The target was a winged helix DNA-binding domain-containing protein from Candidatus Lokiarchaeota: MTTKNSDIKEKMDKIGGIDKIIHSTGRLKIISLLYGIEEADFVFIRGQTGLTWGNLSVQATKLEESGYIKIEKKYKRKKPLTIASLTKEGRLAFEKYRKQMQDVLNQD

The starting binder was this nanobody: QVQLQESGGGLVQPGGSLRLSCAASGSDFDFYFMGWYRQPPGKQREWVATILIDIFLFYADSVKGRFAISRDNAKNTVYLQMNDLKPEDTAVYYCNAPGRGVVSWGQGTQVTVSS

Predicted complex (target, then binder):
Amino acid sequence: MTTKNSDIKEKMDKIGGIDKIIHSTGRLKIISLLYGIEEADFVFIRGQTGLTWGNLSVQATKLEESGYIKIEKKYKRKKPLTIASLTKEGRLAFEKYRKQMQDVLNQD
Amino acid sequence: QVQLQESGGGLVQPGGSLRLSCAASGSDFDFYFMGWYRQPPGKQREWVATILIDIFLFYADSVKGRFAISRDNAKNTVYLQMNDLKPEDTAVYYCNAPGRGVVSWGQGTQVTVSS
């Protein structure tokens, strides 16, 4: 059974110390995906998350500026690829965020 | 390895409902990112809905208010409740859970909305 996003967001907005870089629809989707697969190209990330190219670019850049992901441009089979990978700092930050969210769900 | 099996598709009239299931089997699996996707005839696969960390639900604009994603952790199963179905919802539906040892698509389940 899952709780509606609006109810959880209200509870989390009341708690200080939430990571505002992660606590965003686009950035949460990106970092959650990378937590599981560690790295992926932008085509894959867009397809899995449903983000537009523009939103993906903006949100991924914000995550990189915070040190949570690394963005690299590579070539594979002569095709340009933009690759995002989760940093050690990003992994720890997401794990902390996930635990905070789980604690909110257990508050009744 | 974790295997995902979609089921619950079928033929339904416009305005009808279906519930799709995505059962996970195999070794332990972290269900923190689960998504439903669909491939309409002659088109590319597109994102439909996501459930993150058992908490957050996200939907494509075309299905908001009509579809609901949920999960049953005891059964390692994710559901997609589809209401008020329209001909445009006709597609093969897939579930996917990118993660350690799992990044592959199954066979999917066909949903056909036709009068």

Residues are numbered sequentially along each chain, without an antibody numbering scheme. All structures and outcomes here were computed, and none was measured in a laboratory.

The site was largely helical. The binder's CDR2 lay against the target's N-terminus and a mostly hydrophobic patch including L28, F94, M101 and L105. CDR1 covered target S32, L33 and Y35, with a salt bridge from binder D30 to target R98. CDR3 and the framework met target G36, F44 and the stretch from Q48 to G50. Each variant was compared with its parent, the best design up to that point.

## Variant 1: L57A

Binder L57, in CDR2, rested against target T2 and hydrogen-bonded through its backbone to target N5. With alanine there, the nanobody was predicted to bind worse, and the starting design remained the parent. The backbone bond survived but the T2 contact did not, suggesting that leucine's side chain helped seat the loop against the target's N-terminus.

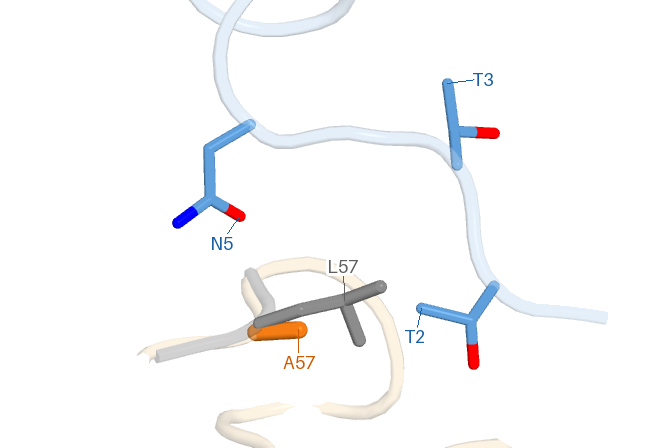
L57A is shown with target T2, T3 and N5, with the old side chain gray, the new one orange and target residues blue, as in all the close-ups. Each close-up shows one of several predicted models, with close polar atoms joined by dashes; the text goes by what most predictions agree on, which may be fewer bonds.

## Variant 2: L52I

L52, also in CDR2, lay against target L28, K29 and S32. Its replacement with isoleucine was predicted to be advantageous, and this variant became the parent.

I52 touched the same residues, but its neighbors shifted. Binder F56 gained target M1, H23 and Y97 while leaving N5 and I8, and binder I55 also left I8. Isoleucine branches closer to the backbone than leucine, which may have settled the loop into a better fit for F56.

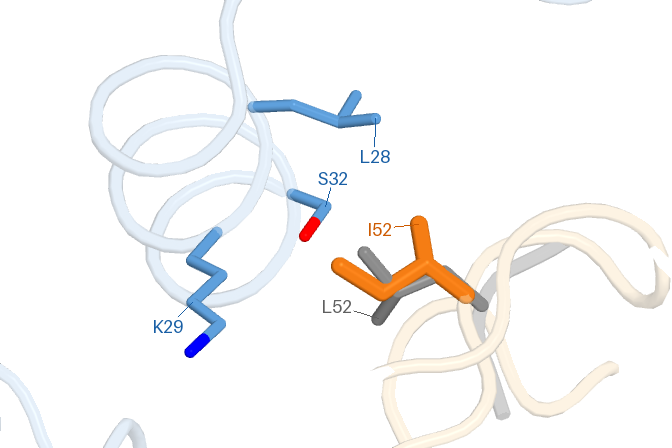
L52I is shown beside target L28, K29 and S32.

## Variant 3: F58I

The ring of CDR2 residue F58 contacted target M1, T25 and K29. The isoleucine variant was predicted to bind far worse and was dropped. No reliable binding arrangement emerged, so its contacts were unknown. A flat ring may cover T25 and the hydrocarbon stem of K29 better than a short, branched side chain can.

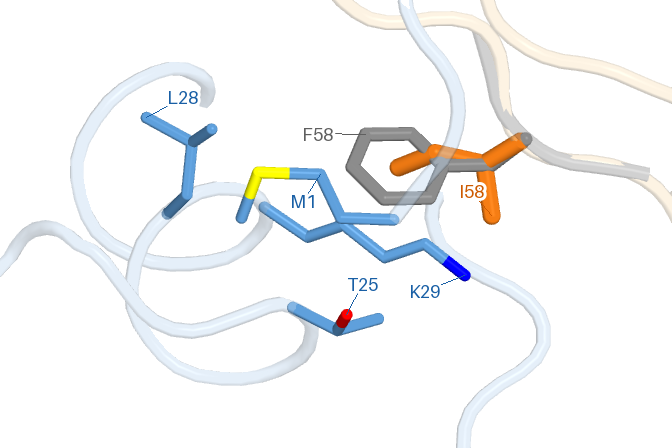
F58I, overlaid on the parent's pose, is shown with target M1, T25, L28 and K29.

## Variant 4: P98I

Binder P98, in CDR3, nestled against target L33, F44 and Q48. Isoleucine here was predicted to be damaging, so the proline stayed.

I98 touched target G36 instead. Binder Y32 and G101 gained hydrogen bonds to the G36 backbone, but binder F33 lost target K29, Q48 and T49. Proline's compact ring and constrained backbone probably held CDR3 in a shape that suited this surface.

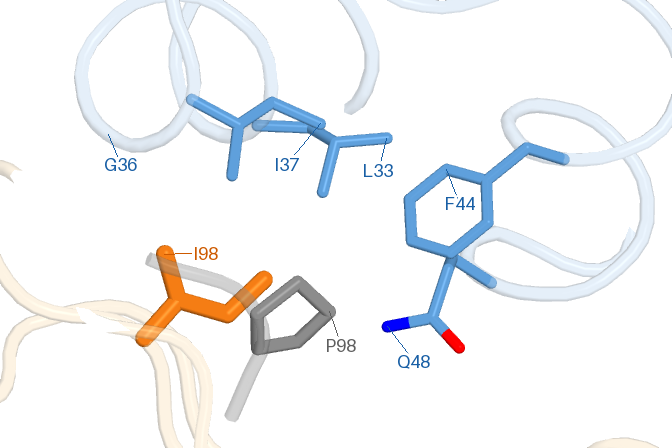
P98I appears among target L33, G36, I37, F44 and Q48.

## Variant 5: I52Y and L57V

In the parent's CDR2, I52 sat on target L28, K29 and S32, while L57 only grazed target T2. Together the replacements were predicted to be severely damaging, and neither was kept. The complex could not be modelled with confidence. Tyrosine may have been too bulky at position 52, although a cost from valine could not be excluded.

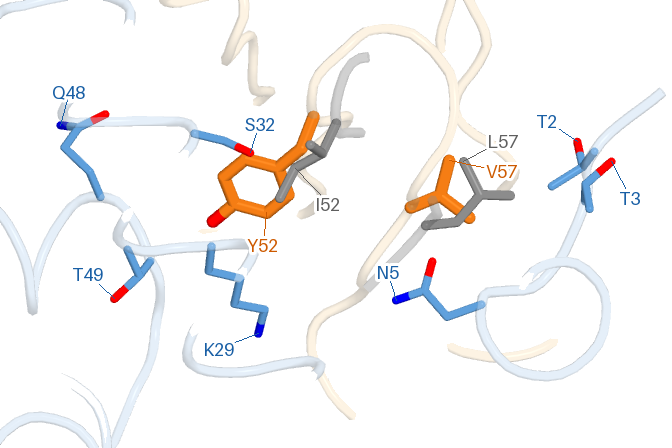
I52Y and L57V are shown with target T2, T3, N5, K29, S32, Q48 and T49.

## Variant 6: Y32D and I52R

Binder Y32, in CDR1, leaned on target Y35 and R98, and binder I52 on target L28, K29 and S32. This doubly charged variant was predicted to bind far worse and was set aside. It had no dependable pose. Aspartate removed an aromatic surface, while arginine put a long, positive side chain near target K29, and either could have been responsible.

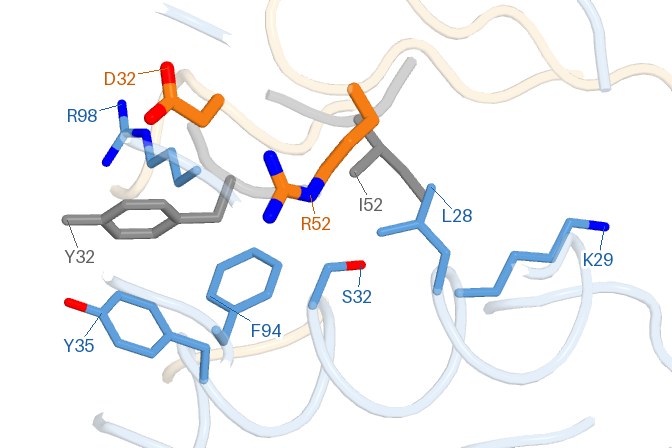
Y32D and I52R, placed on the parent's pose, are shown with target L28, K29, S32, Y35, F94 and R98.

## Variant 7: Y32R and L57Y

These replacements removed the binder's Y32, which contacted target Y35 and R98, and its L57, which brushed target T2. Predicted binding was much worse, leaving the parent unchanged. Again the nanobody could not be placed reliably. Arginine might have been repelled by target R98, or tyrosine might have crowded the target's N-terminus.

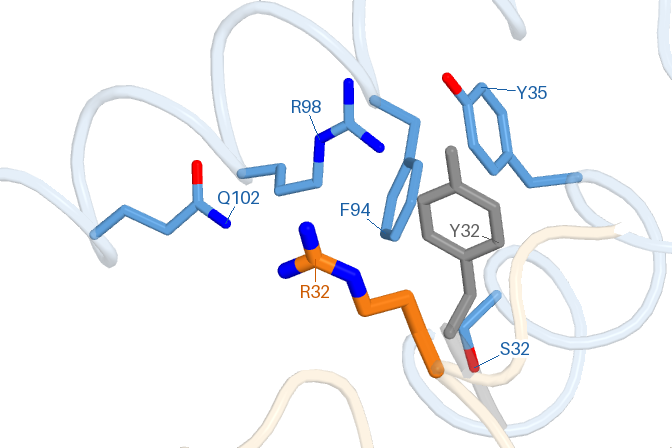
Y32R is shown near target S32, Y35, F94, R98 and Q102.

## Variant 8: F56L and L57I

Binder F56 reached from CDR2 to target M1, M12, H23, L28, Y97 and M101, whereas L57 made little contact with target T2. The pair was predicted to be highly damaging and was not carried forward. No convincing complex was obtained. Leucine plausibly underfilled the space the ring had occupied, but L57I could also have contributed.

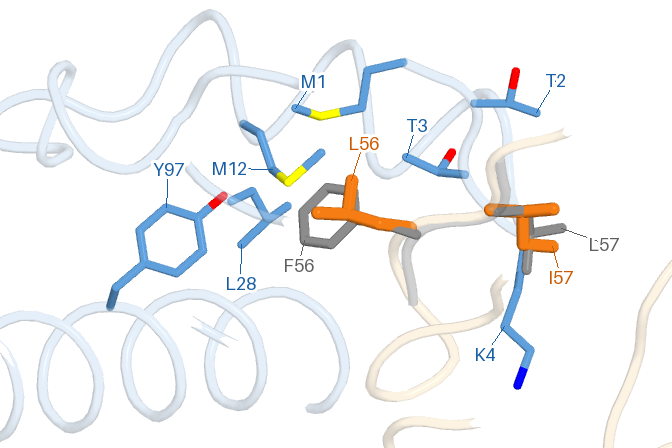
F56L and L57I, overlaid on the parent's pose, are shown with target M1, T2, T3, K4, M12, L28 and Y97.

## Variant 9: L57I

Here L57, with its faint contact to target T2, was the only binder residue replaced. The variant was predicted to bind worse, and leucine was retained.

I57 did lie against T2 and made a backbone hydrogen bond to target N5. However, binder I52 lost target S32, and binder F56 and F58 lost target M1. The local gain apparently came at the expense of the rest of CDR2.

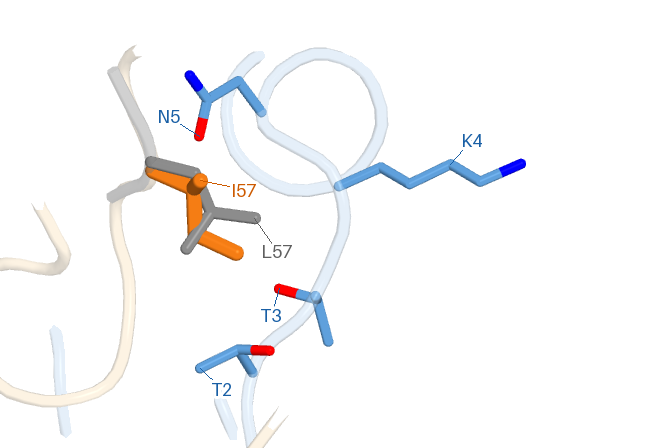
L57I is shown alongside target T2, T3, K4 and N5.

## Variant 10: Y32H and G99E

Binder Y32 contacted target Y35 and R98, while G99, in CDR3, skimmed target G36 and I37. The combination was predicted to bind better, and both replacements passed into the new parent.

H32 kept Y35 but not R98, and E99 remained peripheral. Binder N96 gained a hydrogen bond to target Q48 and binder P98 reached target I37, while binder F56 and F58 left target M1. Histidine preserved a ring beside Y35, and CDR3 may have seated more closely, but neither replacement could be credited alone.

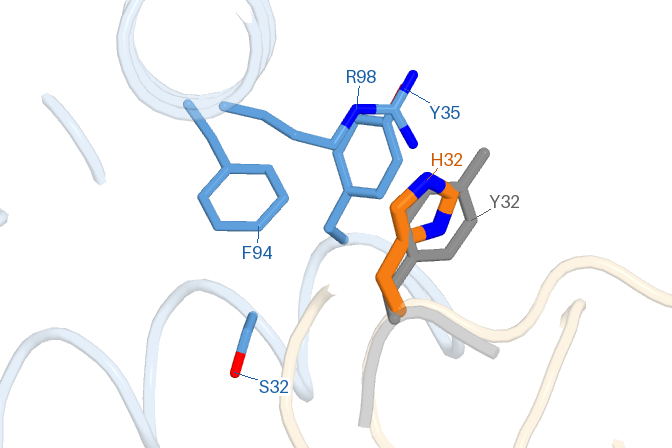
Y32H is shown with target S32, Y35, F94 and R98.

## Variant 11: I55L

CDR2 residue I55 lay on target M101 and L105. Leucine was predicted to be tolerated, with about the same binding, so the parent stayed.

L55 exchanged L105 for target I8 and formed a backbone-to-backbone hydrogen bond with target K4. Binder D54 also bonded to K4, and binder H32 to the backbone of target S32. These additions brought no clear benefit, and this hydrophobic patch seemed to accept either isomer.

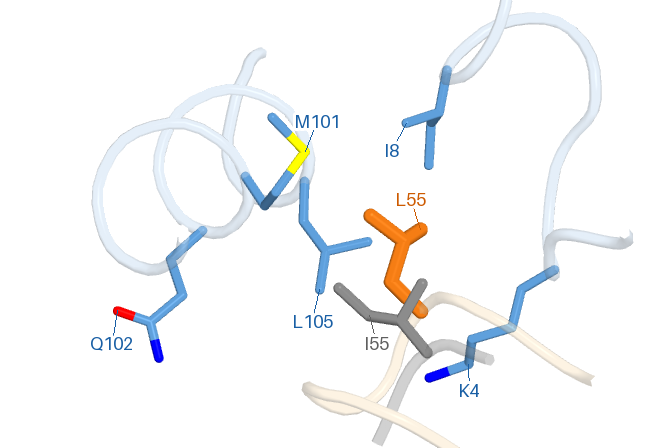
I55L appears with target K4, I8, M101, Q102 and L105.

## Variant 12: F33I and P98T

Binder F33, in CDR1, covered target S32, L33 and T49, and binder P98 met target L33, I37, F44 and Q48. Replacing both was predicted to be very damaging, and the variant was discarded. Its position on the target was uncertain. Losing both rings around target L33 probably weakened the packing there, though their separate costs were unresolved.

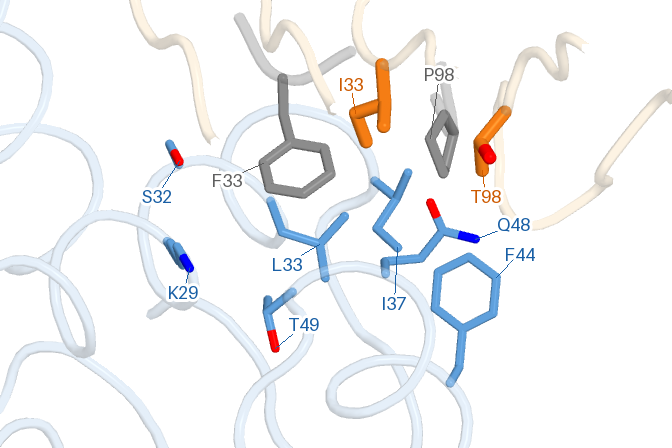
F33I and P98T are shown among target K29, S32, L33, I37, F44, Q48 and T49.

## Variant 13: D28S and I53L

D28, in CDR1, had no consistent contact with the target, while I53, in CDR2, touched target F94 and R98. This variant was predicted to bind better and became the parent, carrying both replacements.

S28 likewise made no lasting contact, but L53 added target Y97 and M101. Binder D54 gained a salt bridge and a backbone hydrogen bond to target K4, and binder I55 reached target T3. A better fit of leucine against the helix was a plausible explanation, although removing the charge at position 28 was not tested separately.

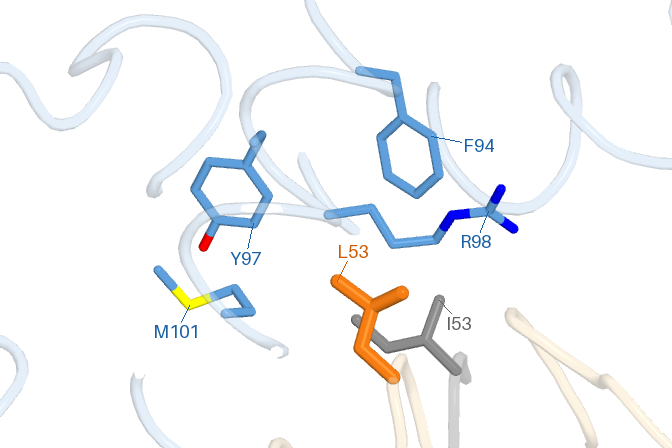
I53L is shown against target F94, Y97, R98 and M101.

## Variant 14: F56S and R100H

Binder F56 was surrounded by target M1, T3, M12, H23, L28, Y97 and M101. R100, in CDR3, made a backbone-to-backbone hydrogen bond with target G36. With serine and histidine in their places, the nanobody was predicted to bind far worse, and the parent stood.

S56 only grazed target L28, H100 had no stable contact, and binder D54 lost target K4, despite some gains at binder F33 and Y37. Emptying the largely hydrophobic pocket was probably the main cost, though R100H may have added to it.

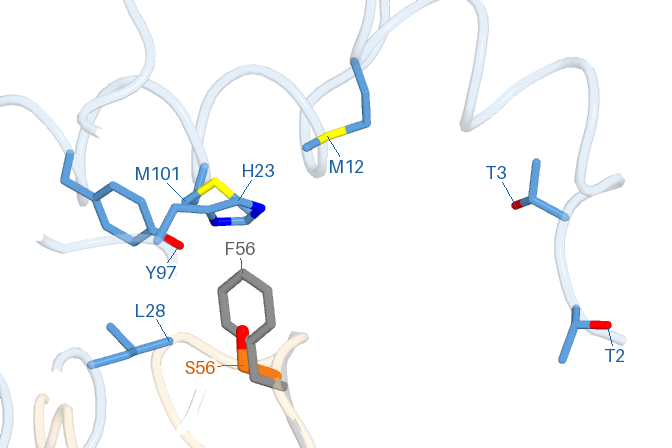
F56S is shown with target T2, T3, M12, H23, L28, Y97 and M101.

## Variant 15: D54G and I55L

In CDR2, D54 held target K4 by a salt bridge and a backbone hydrogen bond. I55 also bonded to the K4 backbone and touched target T3, M101 and L105. The replacements were predicted to be tolerated but offered no advantage, so they were not adopted.

G54 had no persistent contact, L55 kept only M101 and L105, and binder F56 lost target M1, T3 and M12. The contacts did not explain the unchanged outcome, which suggested that the K4 interactions were dispensable.

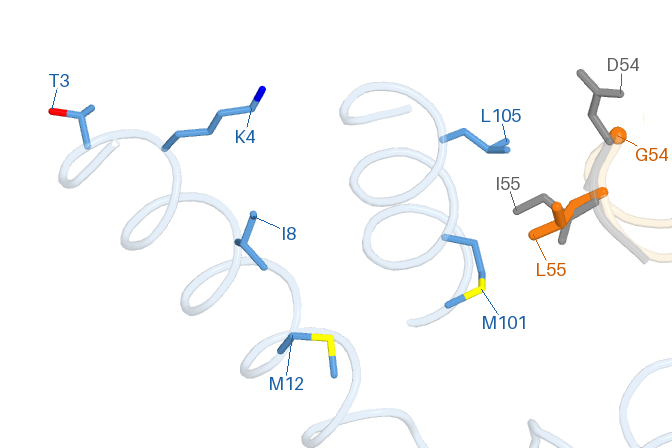
I55L and D54G are shown with target T3, K4, I8, M12, M101 and L105.

## Variant 16: I55L and F58V

Binder I55 contacted target T3, K4, M101 and L105, and binder F58 lay over target T25 and K29. The variant was predicted to bind worse and was not kept.

V58 still touched T25 and K29, but L55 retained only L105. Binder I52 lost target S32 and binder D54 lost target K4, while binder F33 and Y37 made gains. Since I55L had been tolerated twice and F58I had been damaging, loss of the ring was the likelier cause.

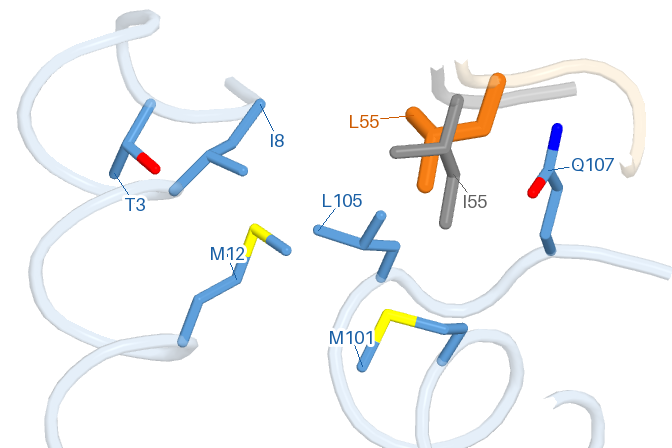
I55L is shown near target T3, I8, M12, M101, L105 and Q107.

## Variant 17: L57I and R100E

Binder L57 now lay along target T3 and K4, with a backbone-to-backbone hydrogen bond to T2. Binder R100 made the same kind of bond to target G36. The pair was predicted to be strongly damaging, and the parent was retained.

The nanobody shifted on the target. I57 only brushed target N5, binder L53 lost target M101, and binder D54 lost target K4, although E100 kept the G36 bond. L57I had been damaging alone and probably contributed, while the effect of the charge reversal remained unclear.

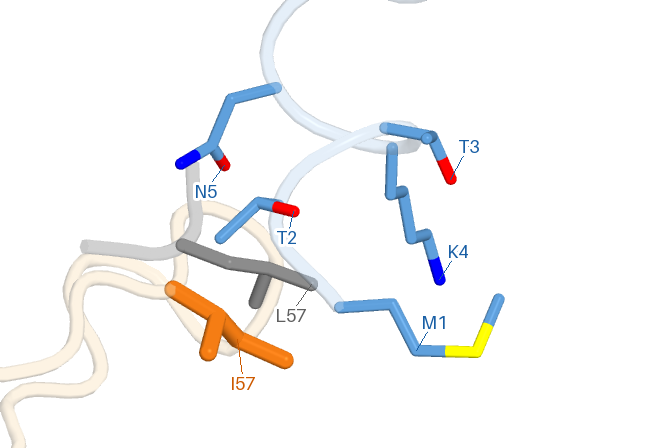
L57I is shown beside target M1, T2, T3, K4 and N5.

## The resulting design

The best design was variant 13, which carried D28S, Y32H, L52I, I53L and G99E. It was predicted to bind far better than the starting nanobody, with a confidently modelled interface.

Its sequence was: QVQLQESGGGLVQPGGSLRLSCAASGSSFDFHFMGWYRQPPGKQREWVATIILDIFLFYADSVKGRFAISRDNAKNTVYLQMNDLKPEDTAVYYCNAPERGVVSWGQGTQVTVSS

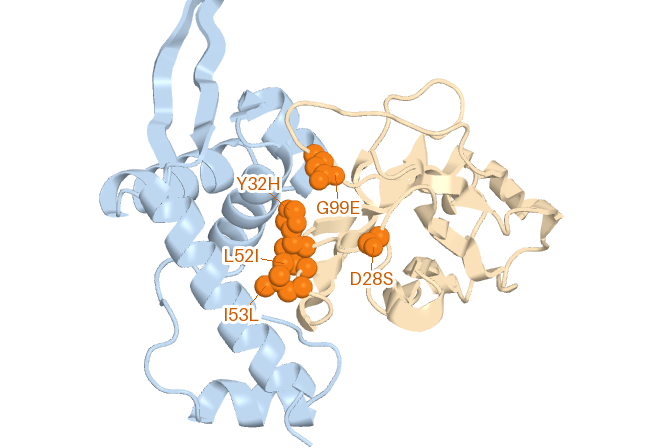
The whole final complex is shown with the target pale blue, the binder pale orange and the side chains that differ from the start as orange spheres.

## What the target wanted

The predictions favored a closely fitted, hydrophobic CDR2. That meant isoleucine at binder position 52 against target L28, K29 and S32, and phenylalanine at 56 and 58, the former among target M12, L28, Y97 and M101 and the latter over T25 and K29. Leucine was preferred at 57, along the target's N-terminus. The best design also had leucine at 53 against the helix bearing target F94, though it arrived with another replacement. Position 55 accepted isoleucine or leucine, and the salt bridge from 54 appeared optional.

Outside CDR2, the predictions favored proline at binder position 98 against target L33 and F44. On evidence from paired replacements only, they also favored histidine at 32 beside target Y35 and phenylalanine at 33. Binder Y37 and N96 supplied hydrogen bonds to target Q48, and the CDR3 backbone to target G36 and I37.

The predictions argued against shortening or rebranching binder L57, or replacing F58 or P98 with branched aliphatic residues. Shrinking F56, putting bulk or charge at 52, putting charge at 32 and replacing R100 also looked risky, although each was tried only alongside another change.